The target is actinodefensin-associated protein B from Streptosporangiaceae.

Target sequence: MSARVAPHIILTPLPLGGAIMMDKLTLGTAELGEAEMTLLRSILEGAERPQGELVEQMRHIGWLIVEGND

Starting antibody Fv, heavy (HC) and light (LC) chains, each numbered sequentially: VH: QVQLQQSGPGLVKPSQTLSLTCGISGDSGSLRGYIWNWLRQSPSRGLEWLGRTAYFTSPSNDYAVSMKSRITINPDTSRNQFSLQLNSVTPEDTAVYYCARNLKLGLIILQGTFDVWGRGTLVTVSS VL: QSVLTQPPSASGTPGQRVTISCSGSSSNIERGVVNWYQQVPGKPPKLLIYYNDKRPSGVSDRFSGSKSGTSASLAISGLQSEDEADYYCEAVHASLNGGVFGGGTKLTVL

Backbone model:
Amino acid sequence: MSARVAPHIILTPLPLGGAIMMDKLTLGTAELGEAEMTLLRSILEGAERPQGELVEQMRHIGWLIVEGND
Amino acid sequence: QVQLQQSGPGLVKPSQTLSLTCGISGDSGSLRGYIWNWLRQSPSRGLEWLGRTAYFTSPSNDYAVSMKSRITINPDTSRNQFSLQLNSVTPEDTAVYYCARNLKLGLIILQGTFDVWGRGTLVTVSS
Amino acid sequence: QSVLTQPPSASGTPGQRVTISCSGSSSNIERGVVNWYQQVPGKPPKLLIYYNDKRPSGVSDRFSGSKSGTSASLAISGLQSEDEADYYCEAVHASLNGGVFGGGTKLTVL
Repeated sequence: MSARVAPHIILTPLPLGGAIMMDKLTLGTAELGEAEMTLLRSILEGAERPQGELVEQMRHIGWLIVEGND
Repeated sequence: QVQLQQSGPGLVKPSQTLSLTCGISGDSGSLRGYIWNWLRQSPSRGLEWLGRTAYFTSPSNDYAVSMKSRITINPDTSRNQFSLQLNSVTPEDTAVYYCARNLKLGLIILQGTFDVWGRGTLVTVSS
Repeated sequence: QSVLTQPPSASGTPGQRVTISCSGSSSNIERGVVNWYQQVPGKPPKLLIYYNDKRPSGVSDRFSGSKSGTSASLAISGLQSEDEADYYCEAVHASLNGGVFGGGTKLTVL
């Protein structure tokens, strides 16, 4: 499995850790803490399997694109 | 479950200020970490979004372009509520006013999608 | 006058499938997302469908939404008497700030 952030989503790392995700089309937003950003980065780099509640929510609304079979 | 409780006068004279308050209560009912909105509904204009306040680290407000010159939304974290003030009202401001919360899916807040609504407050602007 | 156009009324009999249309433009429906709300008289709107075709928890799967081009549609299958209400579409896009609503459709169950 591989994963990537959808093209219309901006991911902005924060100086003190964490990140802001924003949908450029709708202005939907999420504030990620350090734990969530670390997990997301690991998933995007292929070091972690794209699974769990955060991934399911992001896939549900089209923010994260997951390819391949589990 | 979150509940929104609206209060404020139902009759306002032209040129005065309309003031409403929306209290937030229930399980996980907190002003912080959500987006809070005011909308209104009238026969002539239908449903209209008026503005919102988002309170994460600090408040952030946005208002409808048509309302910017007259509207103020104030969060109050100590009372767990937020308010609407609309200045210089006319009879065209007669409507049912609603407070509403944006849908949140875990950490994701869907701006413009309203999942929890107050019961509404009819405000009549008349002499 | 609403930016999104809905038929003012619709009707059906119990058990039928009814659709309610919502017409917009490239700047709202096509490029954004569409939500649908049900409003029983005297009550606030209730979210039925969000982001074109998704249902909130607790909303019956008799309700479904779709979007194609500059138009969206709400379908209600297995029509029941309690479905008699007003239905509003809403389009959400960054350029629309807080979203814009259709004029509403009054559904009558015969």

All structures and effects on binding here are computed predictions, not measurements.

Q: What does HC I109D, in CDR-H3, do to the starting design?

A: The modelled interface improves. Aspartate keeps the backbone-to-backbone hydrogen bond that isoleucine makes with target strand residue T29. That bond needs no particular side chain, so it does not explain the gain, though the site may suit a polar group better than a greasy one. The swap enters the running best.

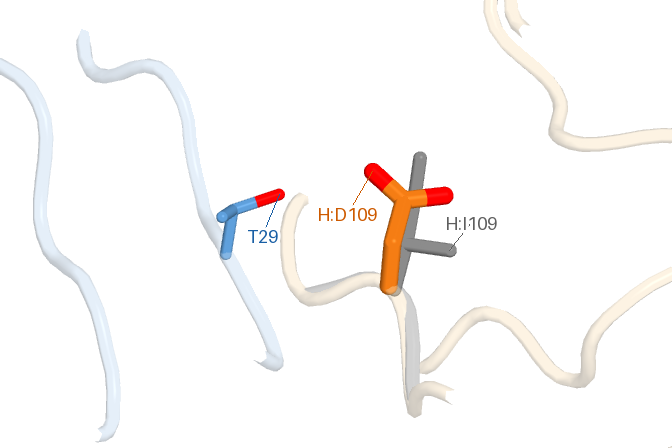
HC I109D beside target T29, with the old side chain gray, the new one orange and target residues blue. The close-ups each come from a single predicted structure, whose polar contacts are dashed; only those that persist from model to model count as bonds in the text.

Q: How does HC G106T, also in CDR-H3, fare?

A: It scores far below the running best. Glycine only grazes target Q57, whereas threonine rests against target L54, and HC L105 and L107 gain contacts with the same helix. Added contact does not explain the loss. The loop may need glycine's small size or backbone freedom.

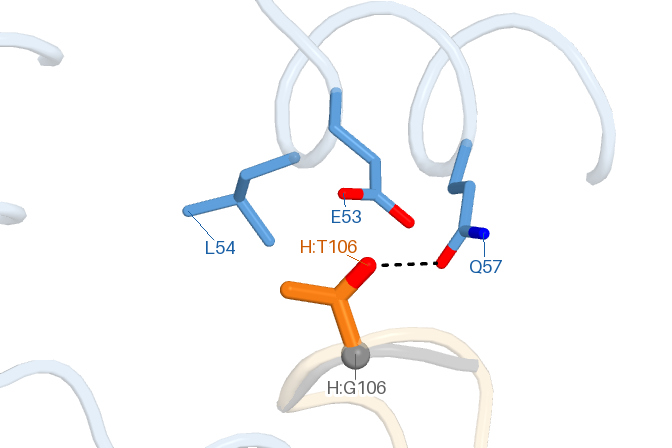
HC G106T with target E53, L54 and Q57.

Q: What happens with LC R31Y + H93Y, in CDR-L1 and CDR-L3?

A: The score is about level, and neither swap is kept. LC position 31 brushes target L25 with either side chain. LC H93 skims target L25 and T26, while tyrosine there settles against L25. The extra aromatic contact with this target loop brings no net benefit in this pair.

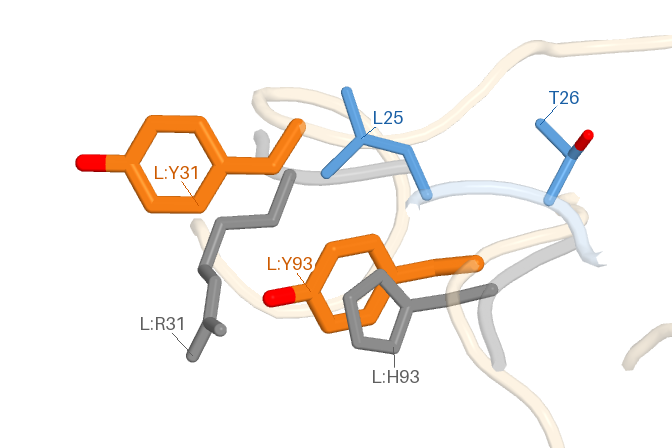
LC R31Y + H93Y near target L25 and T26.

Q: What comes of HC I108D + LC Y50D, in CDR-H3 and the light framework?

A: The modelled interface deteriorates sharply, and the binder can no longer be placed reliably. In the running best, HC I108 nestles among target Q57, M58, I61 and W63, and LC Y50 hydrogen-bonds to target H60. Burying a charge in that largely hydrophobic patch is probably costly, but either swap could be responsible.

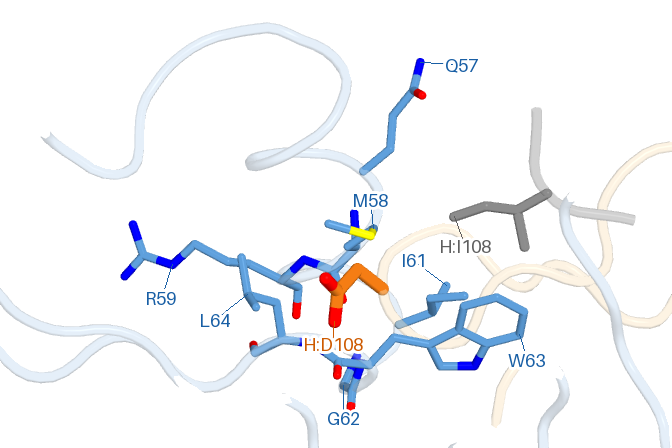
HC I108D laid onto the earlier design's pose, with target residues including Q57, M58, I61 and W63.

Q: And LC Y50G + V92I, in the framework and CDR-L3?

A: This variant is far inferior by the score. Glycine gives up the hydrogen bond to target H60, and LC K54 loses its bond to the H60 backbone too. Isoleucine sits more fully against target T26 than valine does, and HC L105, LC H93 and LC A94 gain contacts. These apparently cannot offset the losses at H60, although the two swaps are not separated here.

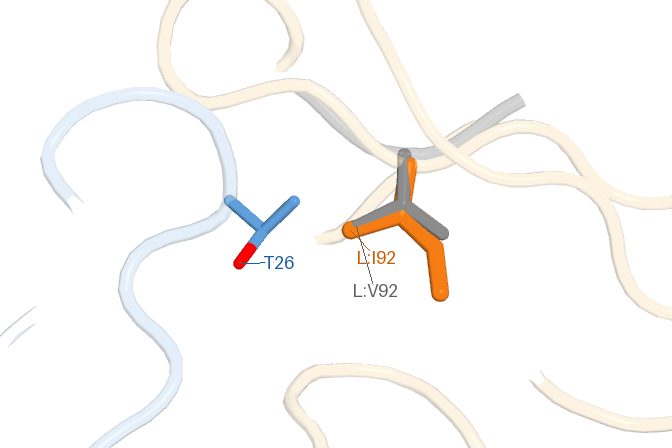
LC V92I beside target T26.

Q: Where does HC L105S + LC A94F, in CDR-H3 and CDR-L3, land?

A: It lands far below the running best, with no dependable binding arrangement predicted. Before the swaps, HC L105 lightly touches target Q57, H60 and I61, while LC A94 lies against target L27 and shares a backbone hydrogen bond with target L25. Phenylalanine may crowd that close approach, or serine may remove useful hydrophobic support.

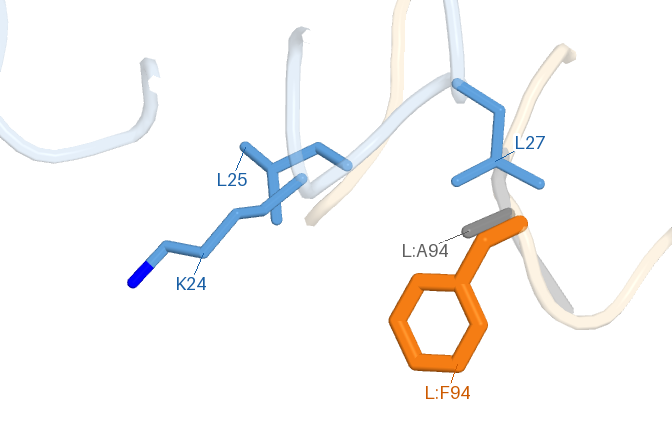
LC A94F with target K24, L25 and L27.

Q: What is the effect of the framework swap LC Y50V alone?

A: The modelled interface deteriorates greatly. Valine is short and has no hydroxyl, and it makes no lasting contact with the target. The bonds from LC Y50 and LC K54 to target H60 both disappear, as with glycine, while LC V92 gains contact with target T26. This single swap suggests that tyrosine both binds H60 and helps keep it within reach of the lysine.

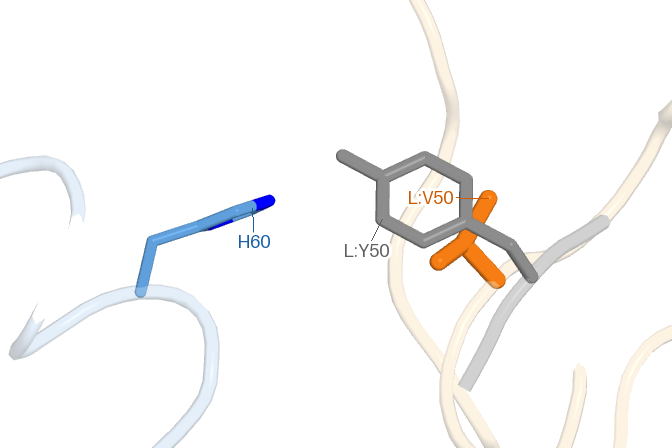
LC Y50V beside target H60.

Q: How does HC D109R + LC A94G compare?

A: It scores below the running best. Both positions keep their backbone bonds, to target T29 and L25 respectively, and arginine adds another hydrogen bond to T29. Glycine, lacking alanine's methyl group, loses the contact with target L27. The cost could come from that loss, from a looser loop or from the reversed charge at HC 109.

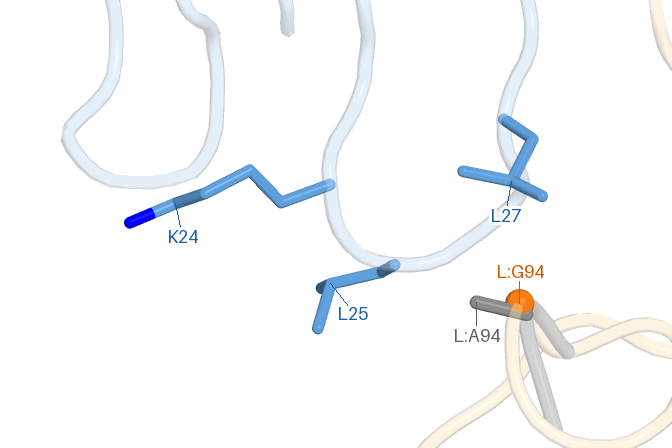
LC A94G with target K24, L25 and L27.

Q: What follows from HC L107W + Q111H, both in CDR-H3?

A: The pair is inferior by the score. HC L107 leans on target E36, whereas tryptophan spreads across target L32, E36, E53, L54 and Q57 and adds a backbone hydrogen bond to Q57. HC Q111, in the running best, lies along target T26, L27 and G28 and hydrogen-bonds to the L27 backbone. Histidine loses that bond and the G28 contact. The footprint grows without a net gain, but neither swap can be blamed individually.

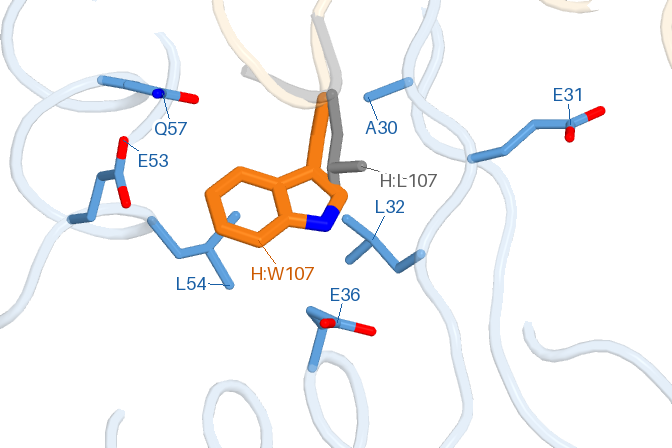
HC L107W with target residues including L32, E36, E53, L54 and Q57.

Q: What about HC Q111Y by itself?

A: The modelled interface deteriorates. Of glutamine's contacts, tyrosine retains only the one with target L27, and the hydrogen bond is gone. LC H93 and A94 gain contact with target L25, yet this does not compensate. A bulky ring may fit poorly along this stretch of target backbone.

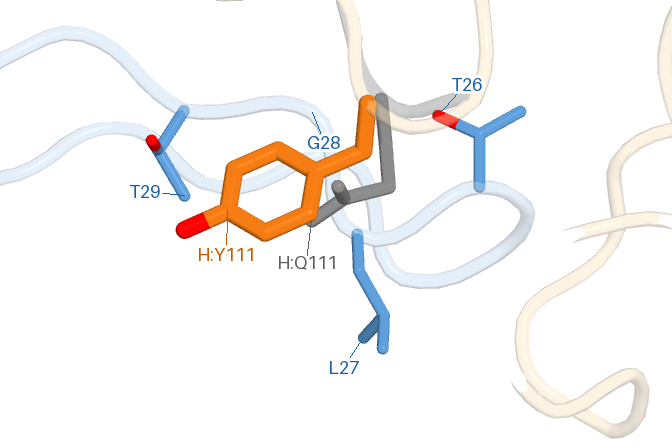
HC Q111Y alongside target T26 through T29.

Q: How does HC G106V + LC Y50S turn out?

A: It scores far below the running best, and its position on the target becomes uncertain. Valine puts a branched side chain where glycine just reaches target Q57. Serine keeps a hydroxyl but is probably too short to bond with target H60 as tyrosine does. Single swaps at both positions are already costly, so both may contribute.

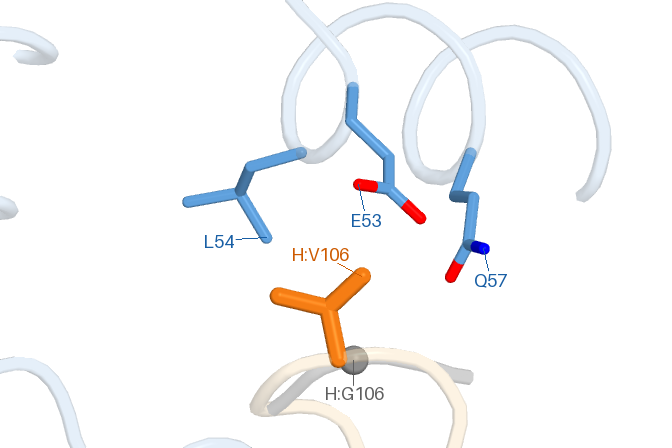
HC G106V with target E53, L54 and Q57.

Q: What does LC Y51F, in CDR-L2, change?

A: The variant is inferior by the score. Phenylalanine preserves the ring's contact with target I61 but lacks the hydroxyl that hydrogen-bonds to target T26. Since that group is the only chemical difference, the bond is the likely source of tyrosine's advantage.

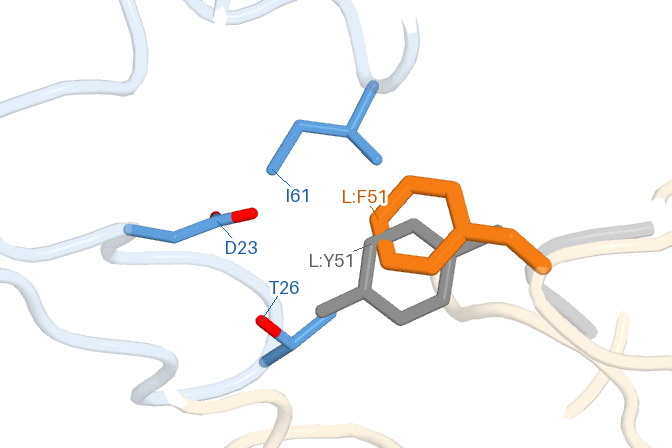
LC Y51F with target D23, T26 and I61.

Q: What results from HC Q111P + LC R31D?

A: The pair scores above the running best, and both swaps are carried forward. Proline lies against target L27 and G28, giving up glutamine's T26 contact and its hydrogen bond. LC D31 grazes target L25 just as arginine does, and LC A94 gains contact with L25.

Proline may stiffen CDR-H3 in a useful shape, or aspartate may better suit the nearby target K24, though no salt bridge is seen. Neither swap is tested alone. Glutamine's bond is evidently dispensable in this pair, so its loss may not fully explain the histidine and tyrosine results.

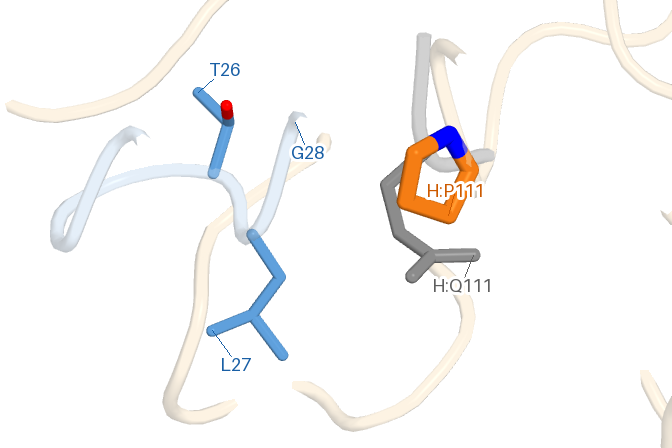
HC Q111P beside target T26, L27 and G28.

Q: What happens with LC P56A, in CDR-L2?

A: The modelled interface is essentially unchanged, and proline stays. Neither side chain makes a persistent contact with the target, which fits the lack of effect.

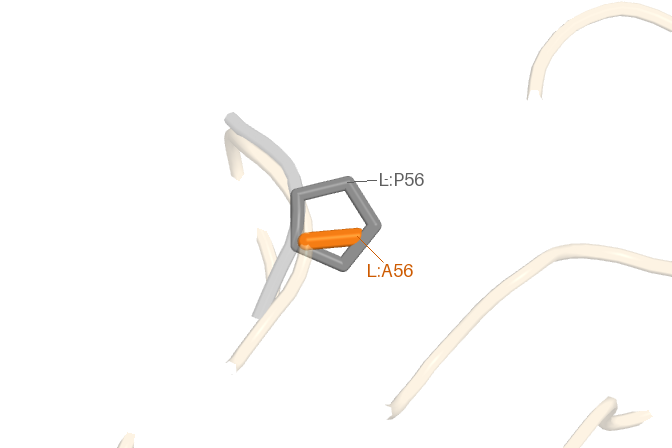
LC P56A, with no target residue close enough to be drawn.

Q: How does HC L107K + D109I fare?

A: It scores below the running best. Lysine keeps leucine's contact with target E36 and adds a salt bridge to it, while isoleucine keeps the backbone bond to target T29. Restoring isoleucine undoes an earlier gain, which may account for the drop, so the salt bridge's own worth remains unknown.

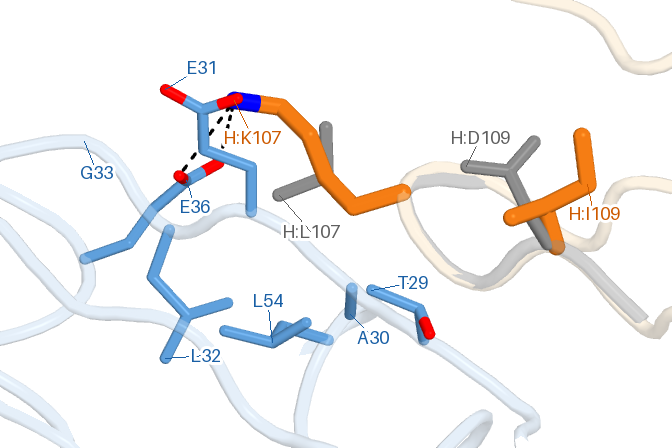
HC L107K + D109I with target residues including T29, L32 and E36.

The best design overall carries HC I109D + HC Q111P + LC R31D. It scores far above the start, and its interface is predicted with confidence.

Final sequences: VH: QVQLQQSGPGLVKPSQTLSLTCGISGDSGSLRGYIWNWLRQSPSRGLEWLGRTAYFTSPSNDYAVSMKSRITINPDTSRNQFSLQLNSVTPEDTAVYYCARNLKLGLIDLPGTFDVWGRGTLVTVSS VL: QSVLTQPPSASGTPGQRVTISCSGSSSNIEDGVVNWYQQVPGKPPKLLIYYNDKRPSGVSDRFSGSKSGTSASLAISGLQSEDEADYYCEAVHASLNGGVFGGGTKLTVL

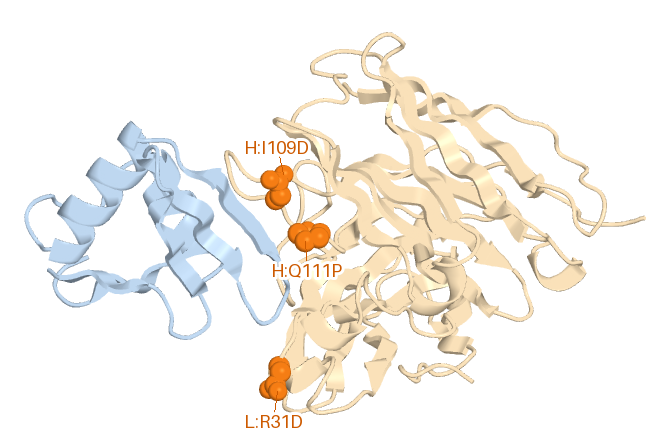
The whole final complex, with the target pale blue, the binder pale orange and side chains that differ from the start as orange spheres.

The predictions favor a binder that holds the target's helical patch and its L25 to T29 stretch together. Hydrophobic HC I108 fits against target Q57, M58, I61 and W63, with HC L107 against target E36 and glycine retained at HC 106. LC Y50 and K54 hydrogen-bond to target H60, while LC Y51 uses its ring on target I61 and its hydroxyl on target T26.

Along the other stretch, HC 109 bonds backbone to backbone with target T29, and aspartate is preferred to isoleucine there. Small LC A94 makes a similar bond with target L25, and LC V33 rests against target T26. Compact HC P111 covers target L27 and G28 and is favored together with LC D31.

The predictions argue most directly against shortening LC Y50, removing the LC Y51 hydroxyl, and placing threonine at HC 106 or tyrosine at HC 111. Paired swaps also caution against charge at HC 108 and against enlarging or shrinking LC A94. Extra contacts alone are a poor guide to predicted binding on this target.